# Reading a minibinder's interface with an SbsA Ig-like protein

The target is an SbsA Ig-like domain-containing protein from Cohnella, possibly one domain of it.

Target sequence: MVANWDEWIKETNPQPDATDVPVDTLVSIIFHQDINRHTLNTRNILILDGSHGGTLISNRFLYRYDSDLKTLFIYLKDDADRFKPNNKIEIIVTGRISNYKNVKMGIPFHLIFTTR

Starting minibinder: SDELERRLAVIAREYRVESLRVAEQAAEQGDPAWYVAFAAYQELSEALRAYRRGDPDAKELLSSAIDFALDVFYLFREKQRKRRRERRASGEAQ

The two are predicted to dock like this:
Amino acid sequence: MVANWDEWIKETNPQPDATDVPVDTLVSIIFHQDINRHTLNTRNILILDGSHGGTLISNRFLYRYDSDLKTLFIYLKDDADRFKPNNKIEIIVTGRISNYKNVKMGIPFHLIFTTR
Amino acid sequence: SDELERRLAVIAREYRVESLRVAEQAAEQGDPAWYVAFAAYQELSEALRAYRRGDPDAKELLSSAIDFALDVFYLFREKQRKRRRERRASGEAQ
């Protein structure tokens, strides 16, 4: 049985395993339920650059959560900055994120996309 | 309780070893996720140090590090299952 992340994560942009993704894409994760925004941080959500053996690049990003939309937006801190072209980007949402009742997701979600 | 904390420490010790093994395996395969397995190893190491010191937050640190390690193991199992499916499909063409 595959993990039940479907109960927590409704939709992402880019979609899992997307290819030919623009280097200036805005990453978003839509949840089915409201998330405790304090758990949406660089310890619990990891962003990896595939070009150097999974180099951790999370600190290049700002994480902004909109509770009305139940959506996490992930922005590059420098808006002139871009993802590397022809590169695999991996985003791991660990099961340590928690909903508004402080119940943990408990199962990780792995979003992978490849830039153009 | 002290009993729960001791049981968490036993699990953390076992998962620390496994996390490092997973990181080494991933690195040998050129898998960019090796860093995540190594991060789990480091977090478990830190939690175990807190436990040995008798830190008041050791139970939470052990629990959190164990949860992270389980996430890493889950991700690696899913990766291996995908690779086996792909090899079977390729081998059927031969």

The target's site combines strand residues, including Leu46, Leu48, Glu90, Ile92 and His110, with loops carrying Arg43, Gly54, Arg96 and Pro108. Every structure and every effect on binding described here comes from computation, not measurement. Each trial mutates the best design so far, called the parent.

## 1. Glu28 and Leu75

What follows from alanine in place of Glu28 and isoleucine in place of Leu75? The pair is predicted to be helpful and is kept. Position 28, in helix 1, makes no lasting target contact either way. In helix 3, Ile75 keeps the target's Ile92 and Pro108 but loses His110, while binder Lys79 gains a salt bridge to target Glu90. Neither mutation can be credited alone.

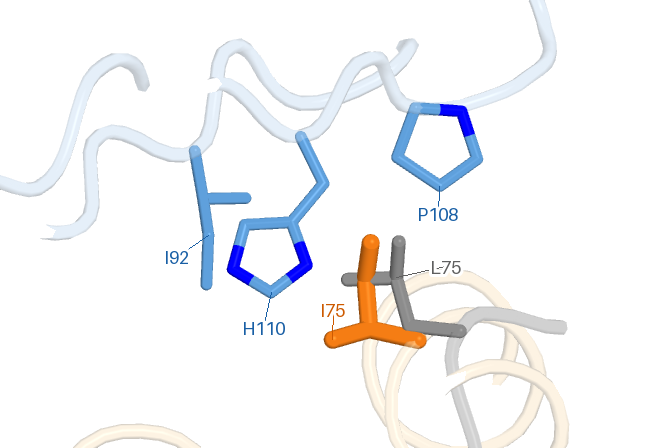
Isoleucine (orange) in place of Leu75 (gray), with target Ile92, Pro108 and His110 (blue). Dashes in these pictures mark polar contacts in a single prediction; the text follows the consensus of the predictions, so the two can differ.

## 2. Val36

How does lysine in place of Val36 fare? It is predicted to diminish binding sharply. This helix 2 valine nestles against the target's Leu46, Leu48 and Ile92. The variant cannot be placed reliably, probably because burying a charge in that hydrophobic patch is costly.

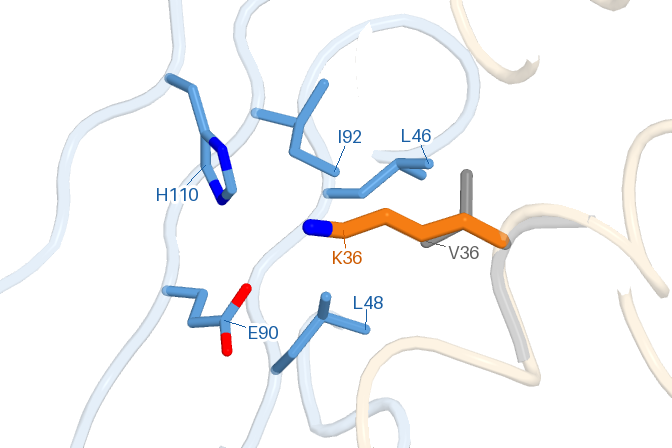
Lysine in place of Val36, overlaid on the parent's pose, with target Leu46, Leu48, Glu90, Ile92 and His110.

## 3. Tyr35

And valine in place of Tyr35, next door? It is predicted to boost binding greatly and joins the parent. Tyrosine touches only the target's Leu56, whereas valine also reaches Leu48 and Gly54, although binder Ile75 loses target Ile92. The broad, rigid ring may fit poorly beside this loop.

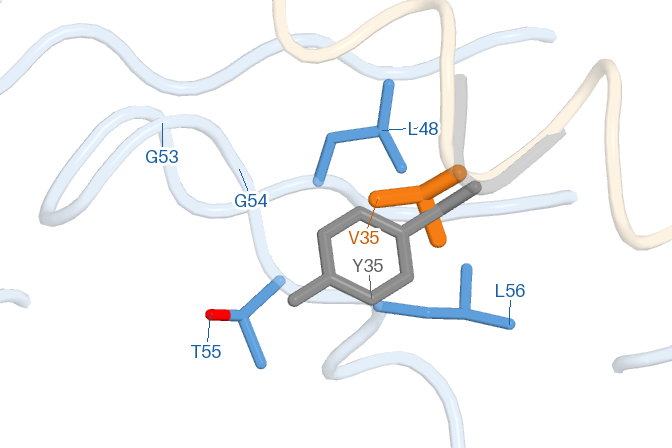
Valine in place of Tyr35, with target Leu48, Gly53, Gly54, Thr55 and Leu56.

## 4. Ile75

What about phenylalanine in place of Ile75? By the model, this variant is far less likely to bind. Isoleucine now rests against the target's Pro108 and His110, while phenylalanine yields no dependable arrangement. Since leucine and isoleucine both fit, the ring is probably too bulky.

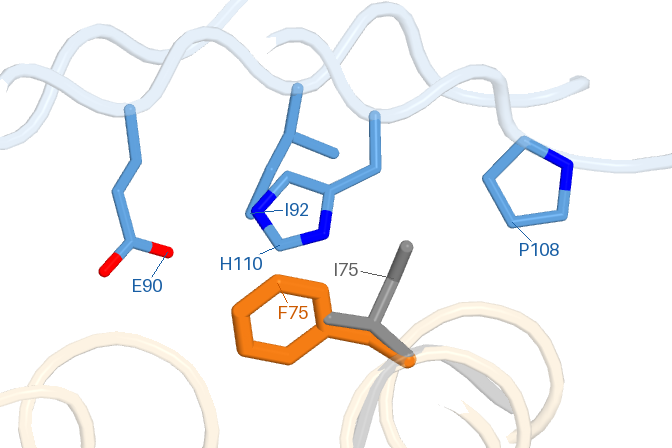
Phenylalanine in place of Ile75, overlaid on the parent's pose, with target Glu90, Ile92, Pro108 and His110.

## 5. Ala33 and Ala39

What happens with leucine in place of both Ala33 and Ala39? The pair is predicted to boost binding and is carried forward. Neither helix 2 alanine steadily touches the target, but Leu33 reaches its Glu90 and His110, and Leu39 its Leu46 and Leu56. Binder Ile75 regains target Ile92, while the Lys79 salt bridge disappears. Together, the longer side chains plausibly bury more surface.

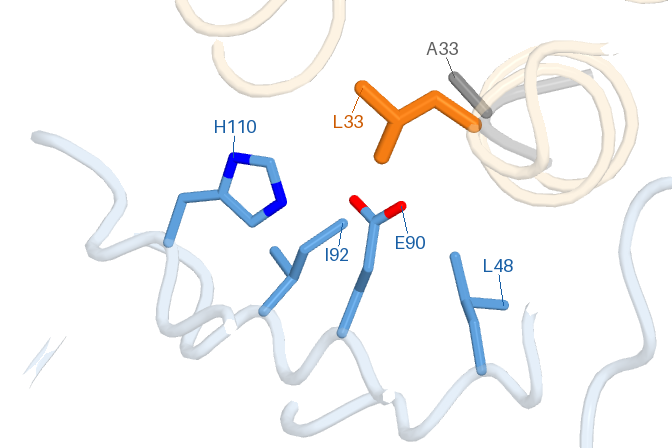
Leucine in place of Ala33, with target Leu48, Glu90, Ile92 and His110.

## 6. Leu33 and Glu43

Where do lysine in place of Leu33 and asparagine in place of Glu43 lead? They are predicted to be very harmful. In helix 2, Leu33 lies against target Glu90 and His110, and Glu43 forms salt bridges with target Arg43 and Arg96. Losing that negative charge may matter, but with two mutations and no trustworthy structure, the cause stays open.

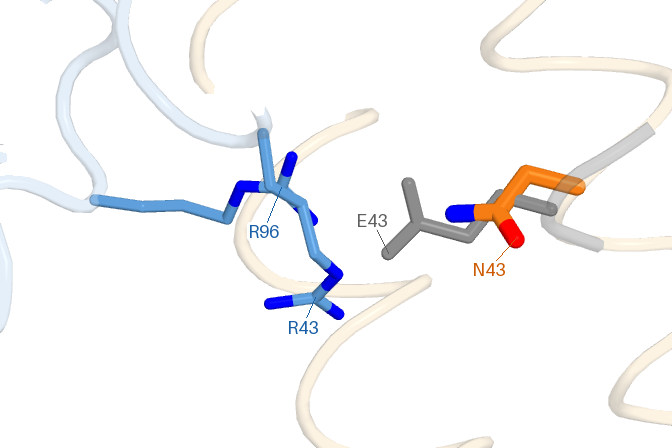
Asparagine in place of Glu43, overlaid on the parent's pose, with target Arg43 and Arg96.

## 7. Ala65 and Asp71

In helix 3, what of glutamate in place of Ala65 and asparagine in place of Asp71? Predicted binding diminishes steeply. Ala65 only grazes target Arg96, whereas Asp71 touches the target's Thr94 and Pro108 and hydrogen-bonds to its Gly95 backbone. Asparagine may weaken that bond, though the variant's placement is uncertain and Glu65 could contribute.

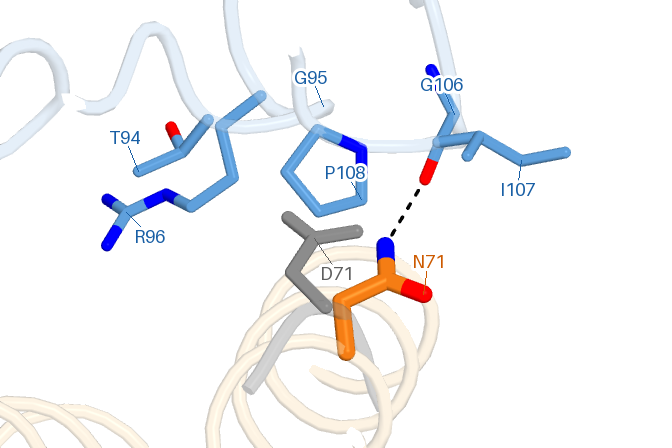
Asparagine in place of Asp71, with target Thr94, Gly95, Arg96 and Pro108.

## 8. Glu43 and Asp71

How about lysine in place of Glu43 and serine in place of Asp71? The model makes this variant much less likely to bind, and no convincing complex emerges. Lysine would face two target arginines, and serine may be too short to reach target Gly95. Either could be responsible.

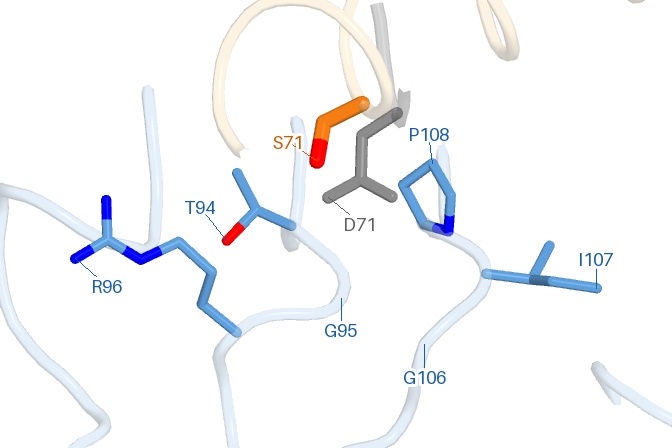
Serine in place of Asp71, with target Thr94, Gly95, Arg96 and Pro108.

## 9. Val35 and Phe68

What comes of isoleucine in place of Val35 and leucine in place of Phe68? They are predicted to be harmless but no improvement, so the parent stays. Position 35 trades target Leu56 for Thr55. Position 68, in helix 3, keeps target Arg96 but loses Leu46 and Thr94, so a smaller hydrophobic residue apparently suffices.

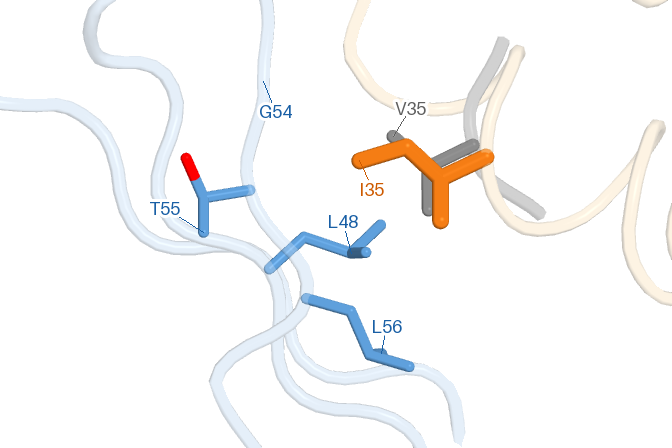
Isoleucine in place of Val35, with target Leu48, Gly54, Thr55 and Leu56.

## 10. Val35

What does arginine in place of Val35 do? Predicted binding hardly changes, and valine stays. Arginine gives up the target's Leu56, keeps Leu48 and Gly54, and hydrogen-bonds to the Gly54 backbone. That a long, flexible side chain fits suggests tyrosine's difficulty is one of shape.

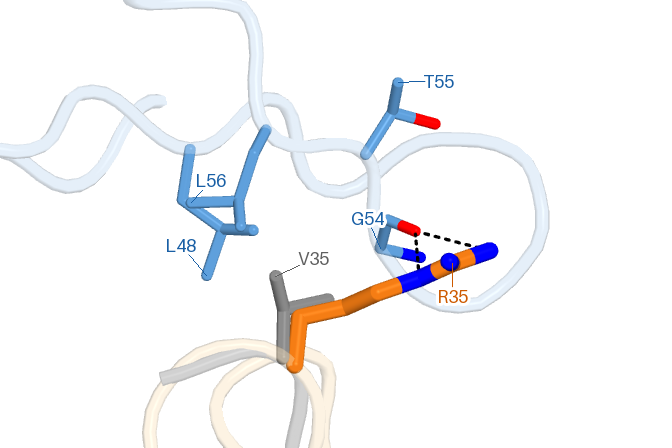
Arginine in place of Val35, with target Leu48, Gly54, Thr55 and Leu56.

## 11. Leu33

And phenylalanine in place of Leu33? This mutation is predicted to be neutral and is not kept. The side chain exchanges target Glu90 and His110 for Ile92. Binder Lys79 recovers its salt bridge while Val36 and Leu39 lose some packing, so gains and losses may cancel.

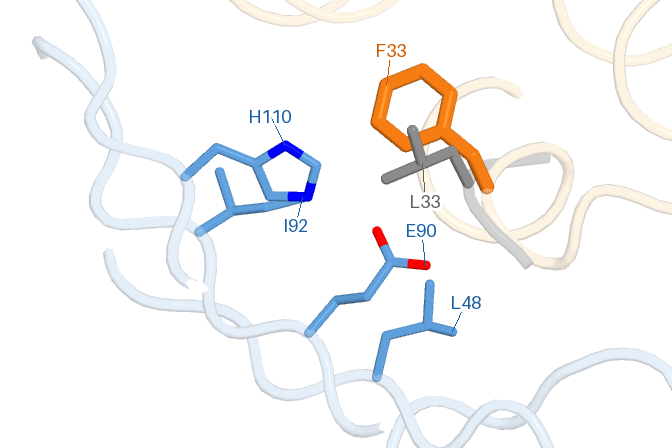
Phenylalanine in place of Leu33, with target Leu48, Glu90, Ile92 and His110.

## 12. Asp2 and Val35

What results from glutamate in place of Asp2 and isoleucine in place of Val35? By the model, the variant is about as likely to bind as the parent, which stands. Neither acid at position 2, in helix 1, engages the target steadily, and Ile35 again swaps target Leu56 for Thr55.

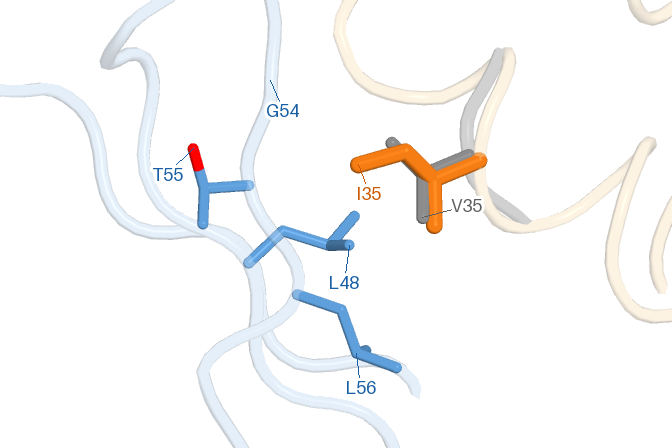
Isoleucine in place of Val35, with target Leu48, Gly54, Thr55 and Leu56.

## 13. Asp31 and Ser64

How do asparagine in place of Asp31 and glutamate in place of Ser64 fare? They are predicted to be harmless, without a gain to carry forward. Asn31 removes a loop charge near target Glu90. In helix 3, Glu64 replaces serine's side-chain hydrogen bonds to target Arg43 and Arg96 with salt bridges to Arg43 and Lys104. These attractive-looking contacts leave the flat result unexplained.

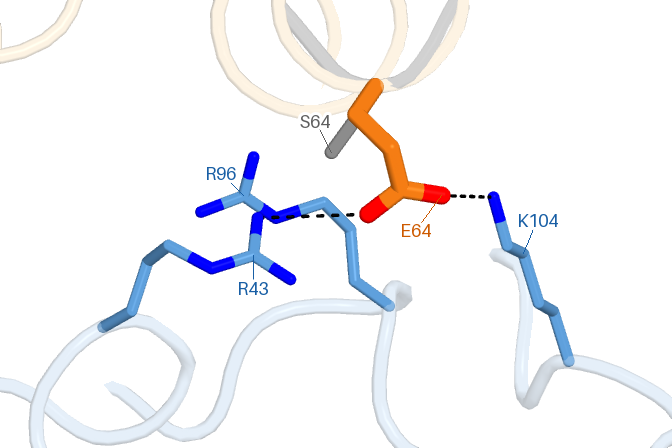
Glutamate in place of Ser64, with target Arg43, Arg96 and Lys104.

## 14. Leu33 and Asp71

What if phenylalanine in place of Leu33 accompanies alanine in place of Asp71? The combination is predicted to be very harmful. Phe33 again meets target Ile92, and Ala71 still touches the target's Thr94 and Pro108 but loses the Gly95 hydrogen bond. Because Phe33 alone is neutral, that missing bond is the likely cause.

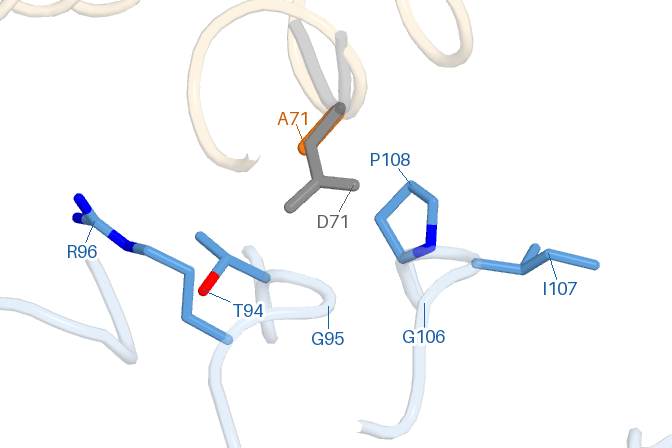
Alanine in place of Asp71, with target Thr94, Gly95, Arg96 and Pro108.

## 15. Phe68

What about glutamine in place of Phe68? It is predicted to diminish binding greatly. Glutamine keeps target Arg96 and loses Leu46 and Thr94, but so does the tolerated leucine, so those contacts alone cannot explain the drop. The position probably needs a hydrophobic side chain.

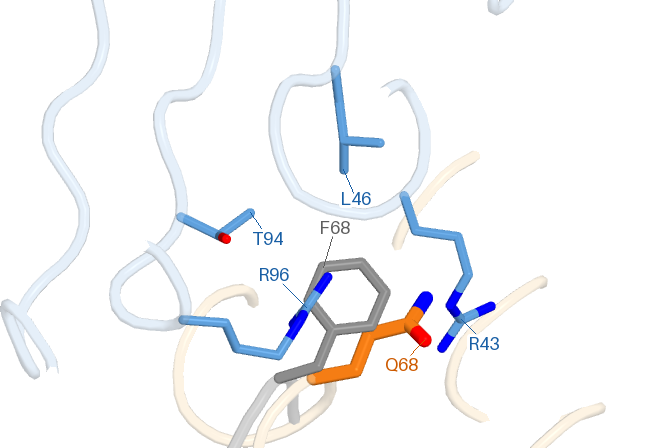
Glutamine in place of Phe68, with target Arg43, Leu46, Thr94 and Arg96.

## 16. Val35

How does isoleucine in place of Val35 behave by itself? It is predicted to be neutral, leaving the parent unchanged. Contacts with target Leu48 and Gly54 persist, and exchanging Leu56 for Thr55 appears to be an even trade.

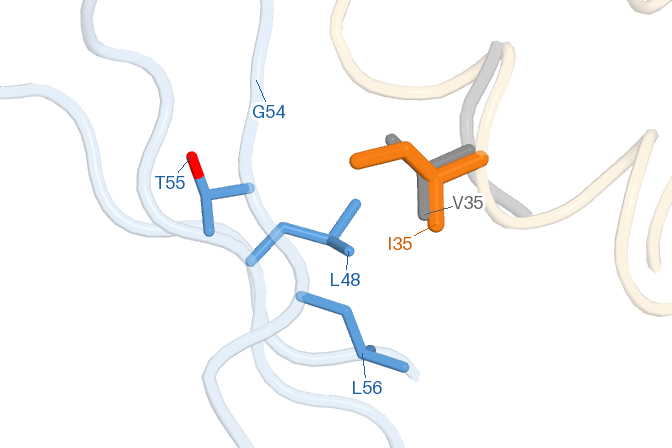
Isoleucine in place of Val35, with target Leu48, Gly54, Thr55 and Leu56.

## 17. Leu39 and Glu43

What follows from aspartate in place of Leu39 and arginine in place of Glu43? The variant is far less likely to bind, by the model. Asp39 loses leucine's hold on target Leu46 and Leu56. The binder's new arginine forfeits both salt bridges and sits near the target's own Arg43. Lost packing and charge repulsion may both contribute.

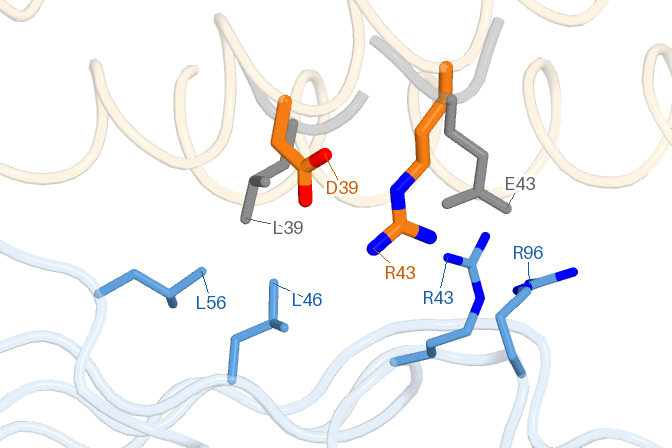
Arginine in place of Glu43 and aspartate in place of Leu39, with target Arg43, Leu46, Leu56 and Arg96.

## What the target wants

The best design is that of trial 5, predicted to bind far better than the start. It carries Ala28, Leu33, Val35, Leu39 and Ile75.

Final sequence: SDELERRLAVIAREYRVESLRVAEQAAAQGDPLWVVAFLAYQELSEALRAYRRGDPDAKELLSSAIDFALDVFYIFREKQRKRRRERRASGEAQ

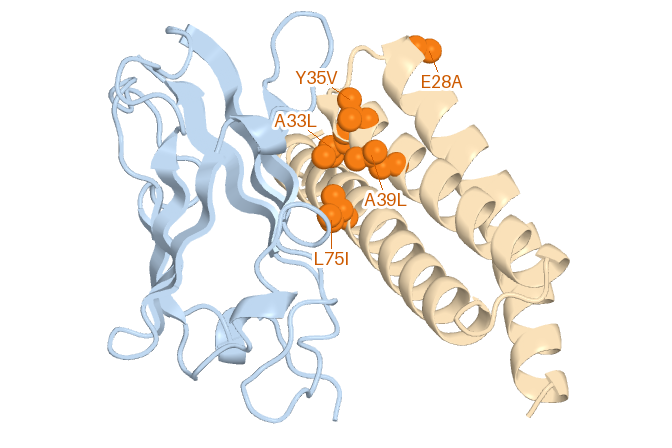
The final complex, target pale blue and binder pale orange, with side chains that differ from the start as orange spheres.

Along binder helix 2, the predictions favor hydrophobic Leu33, Val36 and Leu39 over the target's strands, with acidic Glu43 facing its two arginines. Position 35 accepts valine, isoleucine or arginine. Along helix 3, they favor Asp71 bonded to the target's Gly95 backbone, phenylalanine or leucine at 68, and an aliphatic residue such as isoleucine at 75.

The predictions argue against tyrosine at binder position 35, lysine at 36, glutamine at 68 and phenylalanine at 75. They also disfavor every variant that replaces Glu43 or Asp71, although Glu43 is never tested apart from other suspect mutations.